# Swapping side chains on a minibinder for a bacterial PIN-like domain

A tyrosine sits at the start of one of the target's strands, offering a binder both a broad aromatic ring to lean on and a backbone to hydrogen bond with. The target is a bacterial PIN-like domain-containing protein, and its partner here is a 64-residue minibinder.

Target sequence: MRVFLGPNNTKLPVELVTAMQGLGSRAEYIVLETPGSNALDFHIAYYLGALAAADPAGYFHIISKDTGFDPLIRHLRGRKTFAARLCINRRNAML

Starting binder: QSNSLILGYEDGEIINSSKKVAKRIEKILRKYGIKVLPPDSEYVEISEKTALKIIIDIAKSLQQ

This is the structural model for those sequences.
Amino acid sequence: MRVFLGPNNTKLPVELVTAMQGLGSRAEYIVLETPGSNALDFHIAYYLGALAAADPAGYFHIISKDTGFDPLIRHLRGRKTFAARLCINRRNAML
Amino acid sequence: QSNSLILGYEDGEIINSSKKVAKRIEKILRKYGIKVLPPDSEYVEISEKTALKIIIDIAKSLQQ
Repeated sequence: MRVFLGPNNTKLPVELVTAMQGLGSRAEYIVLETPGSNALDFHIAYYLGALAAADPAGYFHIISKDTGFDPLIRHLRGRKTFAARLCINRRNAML
Repeated sequence: QSNSLILGYEDGEIINSSKKVAKRIEKILRKYGIKVLPPDSEYVEISEKTALKIIIDIAKSLQQ
């Protein structure tokens, strides 16, 4: 399980950290200090491609609200690798 | 403001699993009313707090 964190992320809940530690080498935090709004998405796409190439029989779930991954996910499915995006969108402050 | 980190210190997670573990992940998602969707599908709006609980539940399930 890989968790991608943009710059200045200082609020990780202890429960998440503890659960990630329980995964050992199957868990990784990827912290980015890159400028630009798409830097996070490009790193996610890179790791998805690298992980799928290393484990084509694996099952990949991507948690992101960005539809920009969908062409890559479609490509992986065409190569018989399971990939699916789970969309999480933050609700506006009032609702 | 422009700091998407506040919105998504979990903006993107990649979960690599086996078929058996993938089914457990999808069972967890159904508990929160989320379905695994094909590409270009509409997204589900949830709070950051709920999103974090889902990610924690998945991480705990992967330890099995």

Every structure and every verdict on binding below comes from computation, with no measurement behind it.

In the starting model, binder residues 12 to 17 form a strand that pairs with two target strands, one carrying R2 and F4, the other running from that tyrosine, Y59, to I63. A second binder strand meets target I88 and N89, and the binder's second helix lies along target L16, A19 and L23. Each mutant is made from the best design so far, called the parent sequence.

## L5E, Y9F, I14W and S17T

The first mutant swaps L to E at position 5, Y to F at position 9, I to W at position 14 and S to T at position 17. Predicted affinity falls.

In the parent sequence, binder I14 nestles among target F4, I44, Y47 and L48, binder S17 hydrogen bonds to target Y59, and binder Y9 rests on target L12 and P13. The mutant cannot be placed reliably. Larger side chains may crowd the strand, but no single swap can be blamed.

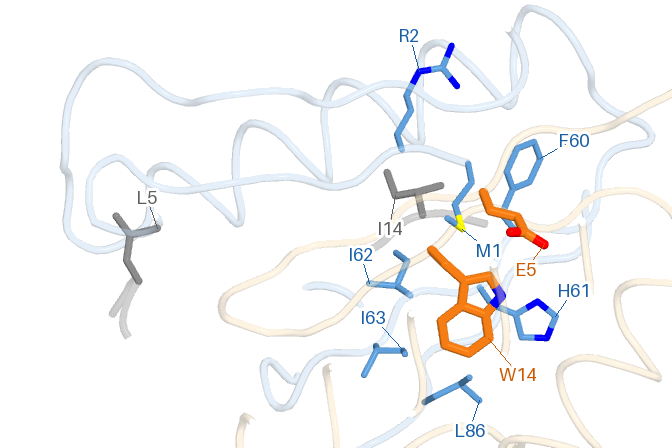
I14W and L5E with target residues including R2, F60 and I62; old side chains are gray, new ones orange and target residues blue. Dashes in these pictures mark polar contacts in a single prediction; the text goes by what most predictions agree on, which may be fewer bonds.

## I6S

Swapping I to S at position 6 is favored by the calculation. This loop isoleucine has no stable partner, and the serine only grazes target K11. Elsewhere, binder A51 gains contact with target R90, while a hydrogen bond to target Y59 and a salt bridge to target R74 disappear. The contacts do not explain the gain, but S6 is carried forward.

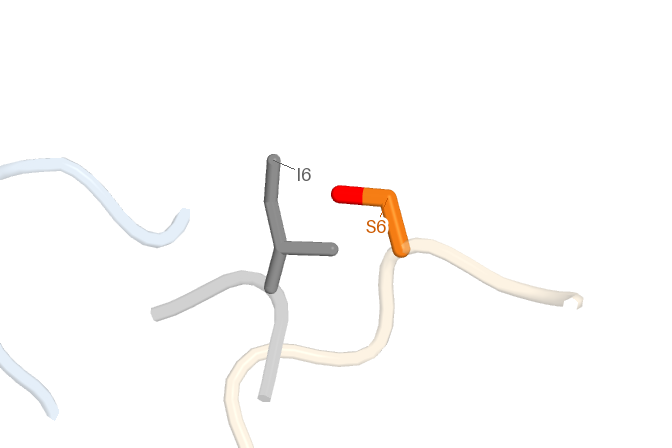
I6S, with the old binder laid onto the new pose and no target residue near enough to draw.

## S17F, A22N and P38A

With S to F at position 17, A to N at position 22 and P to A at position 38, the design underperforms in silico. Binder S17 and A22 both meet target Y59 in the parent sequence, while loop residue P38 just brushes target R77. No dependable complex emerges, perhaps because the added bulk disturbs the fit around the tyrosine.

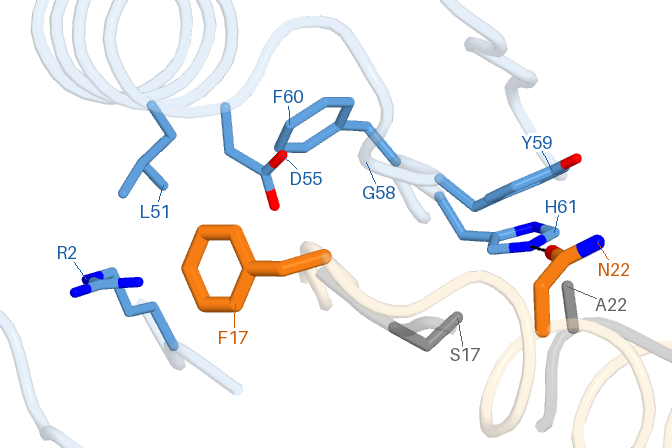
S17F and A22N near target G58, Y59, F60 and H61.

## I14Y, P39I, I46D and S47Y

This mutant combines I to Y at position 14, P to I at position 39, I to D at position 46 and S to Y at position 47. Predicted affinity is far lower.

The binding mode becomes uncertain, leaving only the old contacts as clues. Tyrosine may fit poorly among target F4, I44 and L48, and aspartate puts a charge where binder I46 lay against target I88. Either could be costly, as could losing the proline beside target D70 and R74.

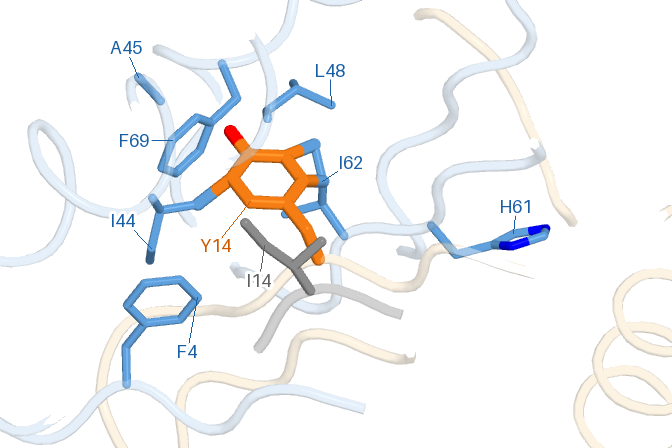
I14Y among target F4, I44, L48 and I62.

## Y43R

Changing Y to R at position 43 leaves predicted affinity about level. The loop tyrosine lies against target C87 and N89, whereas arginine gives up that packing and approaches the like charge of target R85. That looks unfavorable, yet little changes overall. The parent sequence keeps Y43.

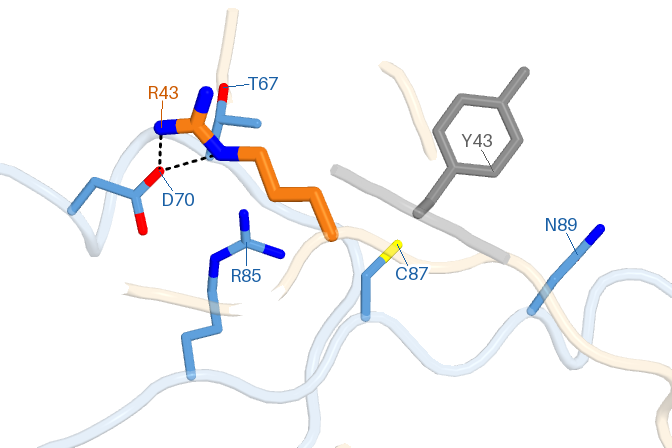
Y43R beside target R85, C87 and N89.

## I14L, N16Q and L62M

Next come I to L at position 14, N to Q at position 16 and L to M at position 62. The mutant is superior by the score and becomes the parent sequence.

Binder L14 keeps the backbone bond to target R2 and the packing with F4, Y47 and L48, though not I44. Binder Q16, a carbon longer than asparagine, still touches target F60 but also reaches L51 and hydrogen bonds to R2 and D55. In the second helix, binder M62 holds on to target M1 and R26 but leaves L23. The glutamine's reach is a plausible source of the gain, although it is never tested alone.

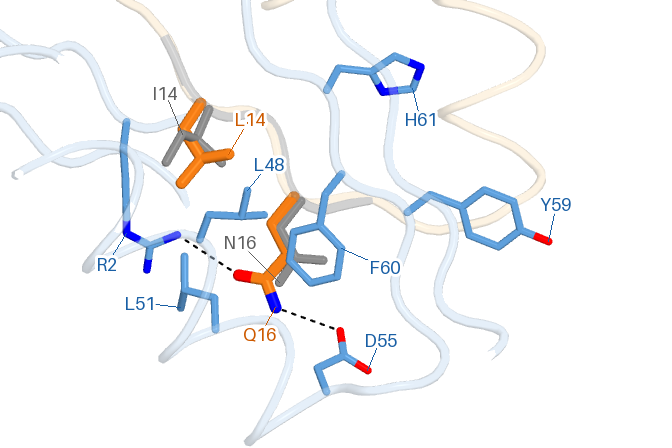
I14L and N16Q with target R2, L48, L51, D55 and F60.

## P39S

The swap of P to S at position 39 is neutral in the calculation. Proline sits against target D70 and R74, while serine only skims them, and neighboring binder D40 loses its interactions with both. This loop's hold on the target helix seems to matter little here. P39 stays.

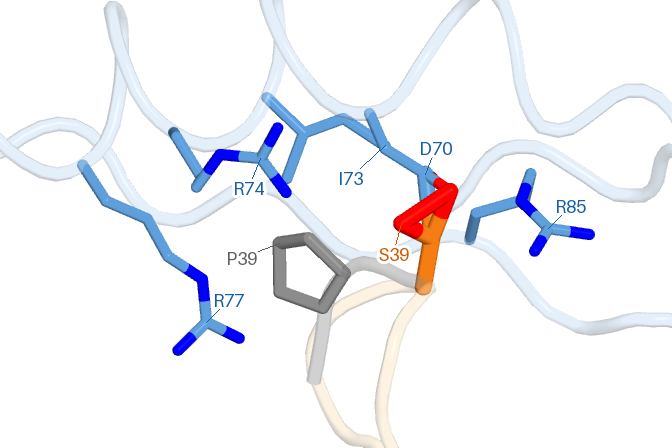
P39S near target D70, R74 and R85.

## Q63R

A mutant with Q to R at position 63 roughly ties with the parent sequence in silico. Near the end of the binder's second helix, glutamine hydrogen bonds to the backbone of target A19 and touches G22 and L23. Arginine retains only the G22 contact, suggesting that the others are dispensable. The swap is not kept.

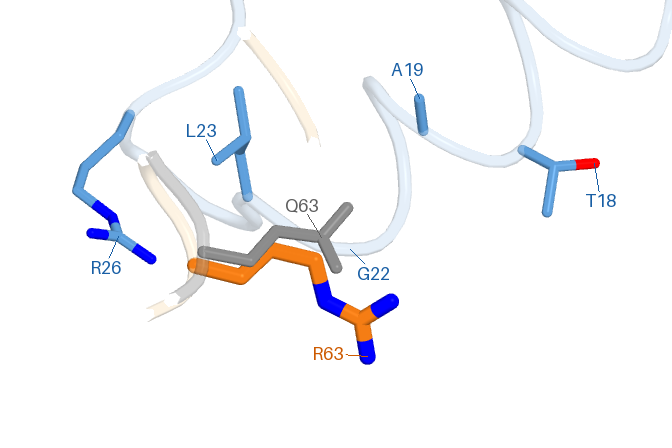
Q63R alongside target A19, G22, L23 and R26.

## E13L, Q16V, S17I and I58A

Here the swaps are E to L at position 13, Q to V at position 16, S to I at position 17 and I to A at position 58. Predicted affinity falls sharply, and the model finds no convincing placement.

The first strand loses polar side chains: leucine cannot reproduce the salt bridge from binder E13 to target R90, nor valine the glutamine's hydrogen bonds to target R2 and D55. Isoleucine adds bulk by target Y59, and alanine shortens a helix side chain that touched target M1. Their effects cannot be separated.

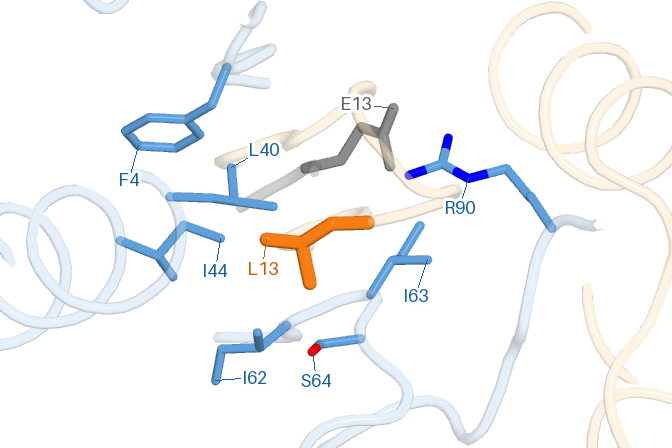
E13L, laid onto the earlier design's pose, with target F4, I63 and R90.

## E10V, E48Y and Q63D

Together, E to V at position 10, E to Y at position 48 and Q to D at position 63 are disfavored by the calculation.

Binder V10 finds hydrophobic company in target V3 and L5, and binder D63 trades its old contacts for a salt bridge with target R26. However, position 48 exchanges a backbone bond to target R91 for contact with A93, and a hydrogen bond to target N9 and a salt bridge to target E15 vanish. The losses presumably outweigh the gains.

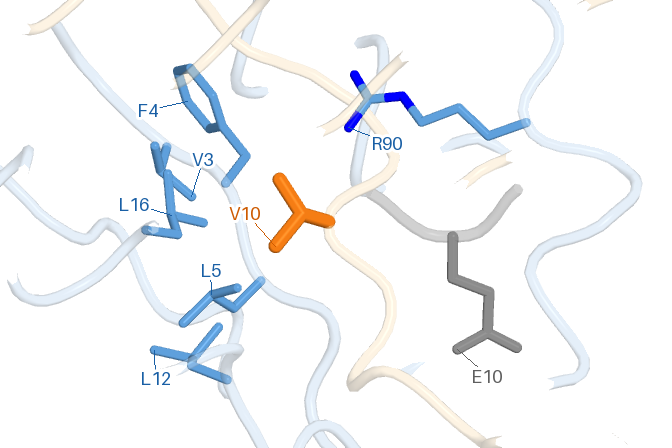
E10V with target V3, L5 and R90, the old binder laid onto the new pose.

## S17V

On its own, S to V at position 17 makes the design far inferior by the score. Serine ends the binder's first strand, pairing backbone to backbone with target Y59, and with valine no trustworthy complex is predicted. Valine usually suits strands, so the likely problem is local space for a branched side chain. Crowding would also fit the earlier mutants carrying threonine, phenylalanine or isoleucine here.

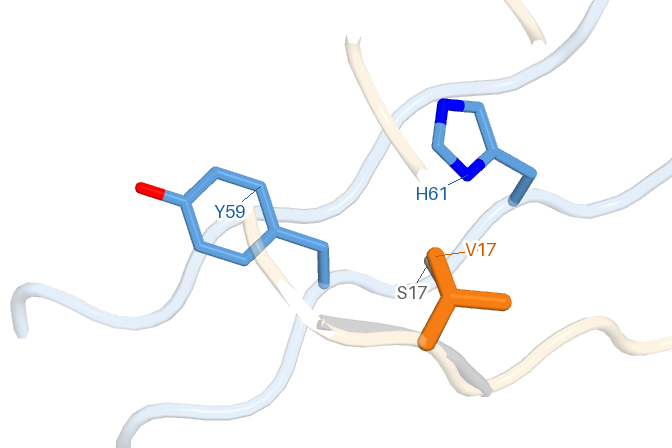
S17V next to target Y59 and H61.

## S18D

One residue along, S to D at position 18 makes no real difference to predicted affinity. Both side chains make only glancing contact with target Y59, so this loop position probably has room for a charge without much use for one. The parent sequence is unchanged.

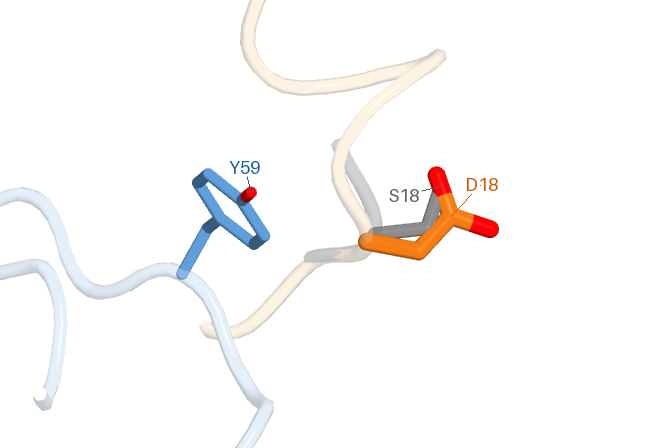
S18D beside target Y59.

## I46V

With I to V at position 46, predicted affinity rises. Valine preserves the second strand's backbone bonds to target N89 and R91 but no longer leans on target I88. Farther away, binder L5 meets target K11, and binder D11 adds contacts with target G6 and N9, while contacts with target V3 and D70 lapse. The smaller side chain may let the binder settle differently. V46 joins the parent sequence.

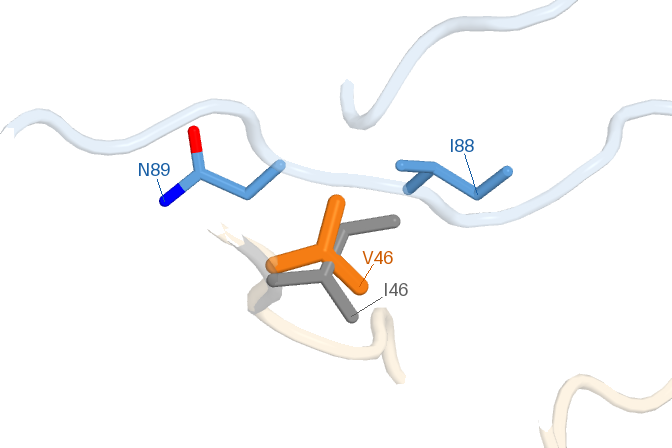
I46V with target I88 and N89.

## E13D, E48R and I56M

The mutant carrying E to D at position 13, E to R at position 48 and I to M at position 56 underperforms badly in silico.

Binder D13 keeps its strand pairing with target I63 but lacks the salt bridge to R90. Target L16 loses contact with binder positions 56 and 7, and binder R48 hardly engages. Thinner hydrophobic packing may contribute, as may a new positive charge near the target's arginines.

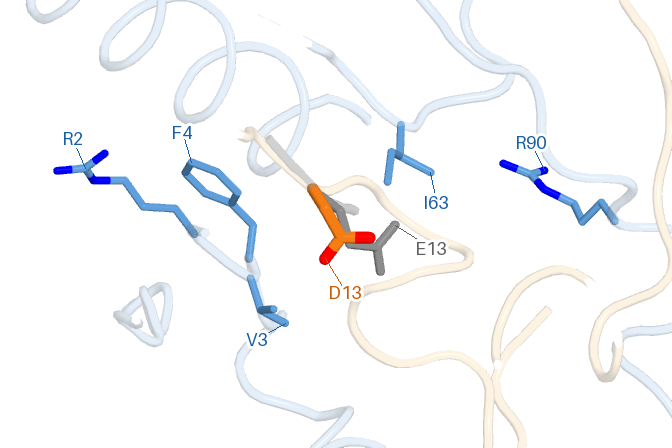
E13D with target V3, I63 and R90.

## L7Q, G8D, D11E and S17W

Swapping L to Q at position 7, G to D at position 8, D to E at position 11 and S to W at position 17 is strongly disfavored by the calculation.

In the parent sequence, binder L7 touches target L16, and binder D11 hydrogen bonds to target G6 and N9. The mutant has no reliable docked structure. Given the valine result, tryptophan at position 17 could be enough to explain this, though the loop swaps may contribute.

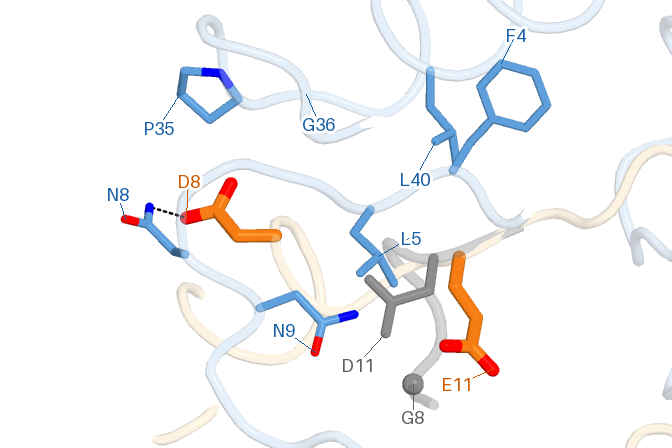
D11E and G8D near target L5, N8, N9 and L40.

## E13V, K19E, P38L and D40V

This mutant brings E to V at position 13, K to E at position 19, P to L at position 38 and D to V at position 40. It outperforms the parent sequence in silico, and all four swaps are kept.

Binder V13 stays paired with target I63 and picks up M1 while giving up the R90 salt bridge, so that bridge appears optional. Binder E19 rests on target Y59, as lysine did. In the loop, previously little engaged at these positions, binder L38 meets target F82 and binder V40 meets target R85, while P39 between them gains a backbone bond to R85. Added nonpolar contact may drive the gain, but the credit belongs to the group.

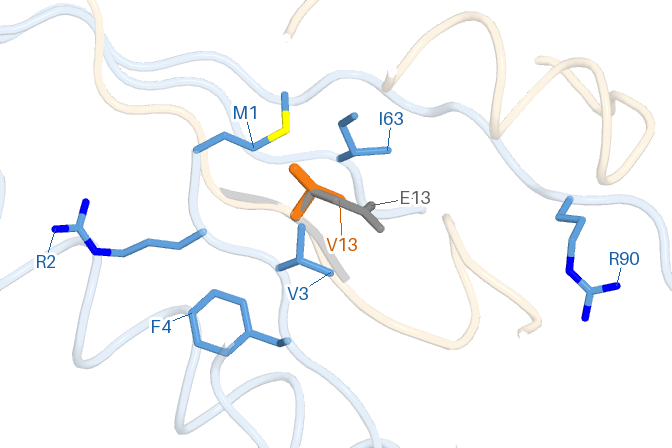
E13V with target M1, V3, I63 and R90.

## The resulting design

That last mutant is the best overall, with far higher predicted affinity than the starting binder. It carries S6, V13, L14, Q16, E19, L38, V40, V46 and M62.

Final binder: QSNSLSLGYEDGVLIQSSEKVAKRIEKILRKYGIKVLLPVSEYVEVSEKTALKIIIDIAKSMQQ

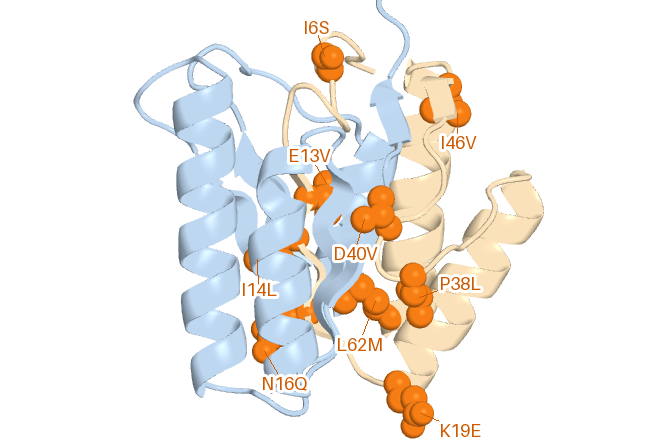
The whole final complex, with the target pale blue, the binder pale orange and side chains that differ from the start as orange spheres.

## What this target wants

The predictions favor a binder built on backbone pairing. Binder residues 12 to 17 bond to target R2, F4, Y59, H61 and I63, while the stretch from 39 to 46 follows target R85 to R91. The second helix adds a hydrophobic face, with binder L52, I56, A59 and M62 covering target M1, L16, A19 and L23.

On the first strand, the favored design has medium aliphatic side chains at positions 13 to 15, a glutamine at 16 that reaches target R2 and D55, and a small serine at 17. Farther along, it has nonpolar residues at 38 and 40, facing target F82 and R85, and valine rather than isoleucine at 46. Of these choices, only those at 17 and 46 are backed by single swaps, as is the unexplained preference for serine at 6. Positions 18, 39, 43 and 63 each tolerate a swap without benefit.

Above all, the calculations argue against a larger or branched side chain at binder position 17. More tentatively, since these swaps come in groups, they disfavor big aromatic rings at 14, a charge at 46 and changes that strip packing from target L16.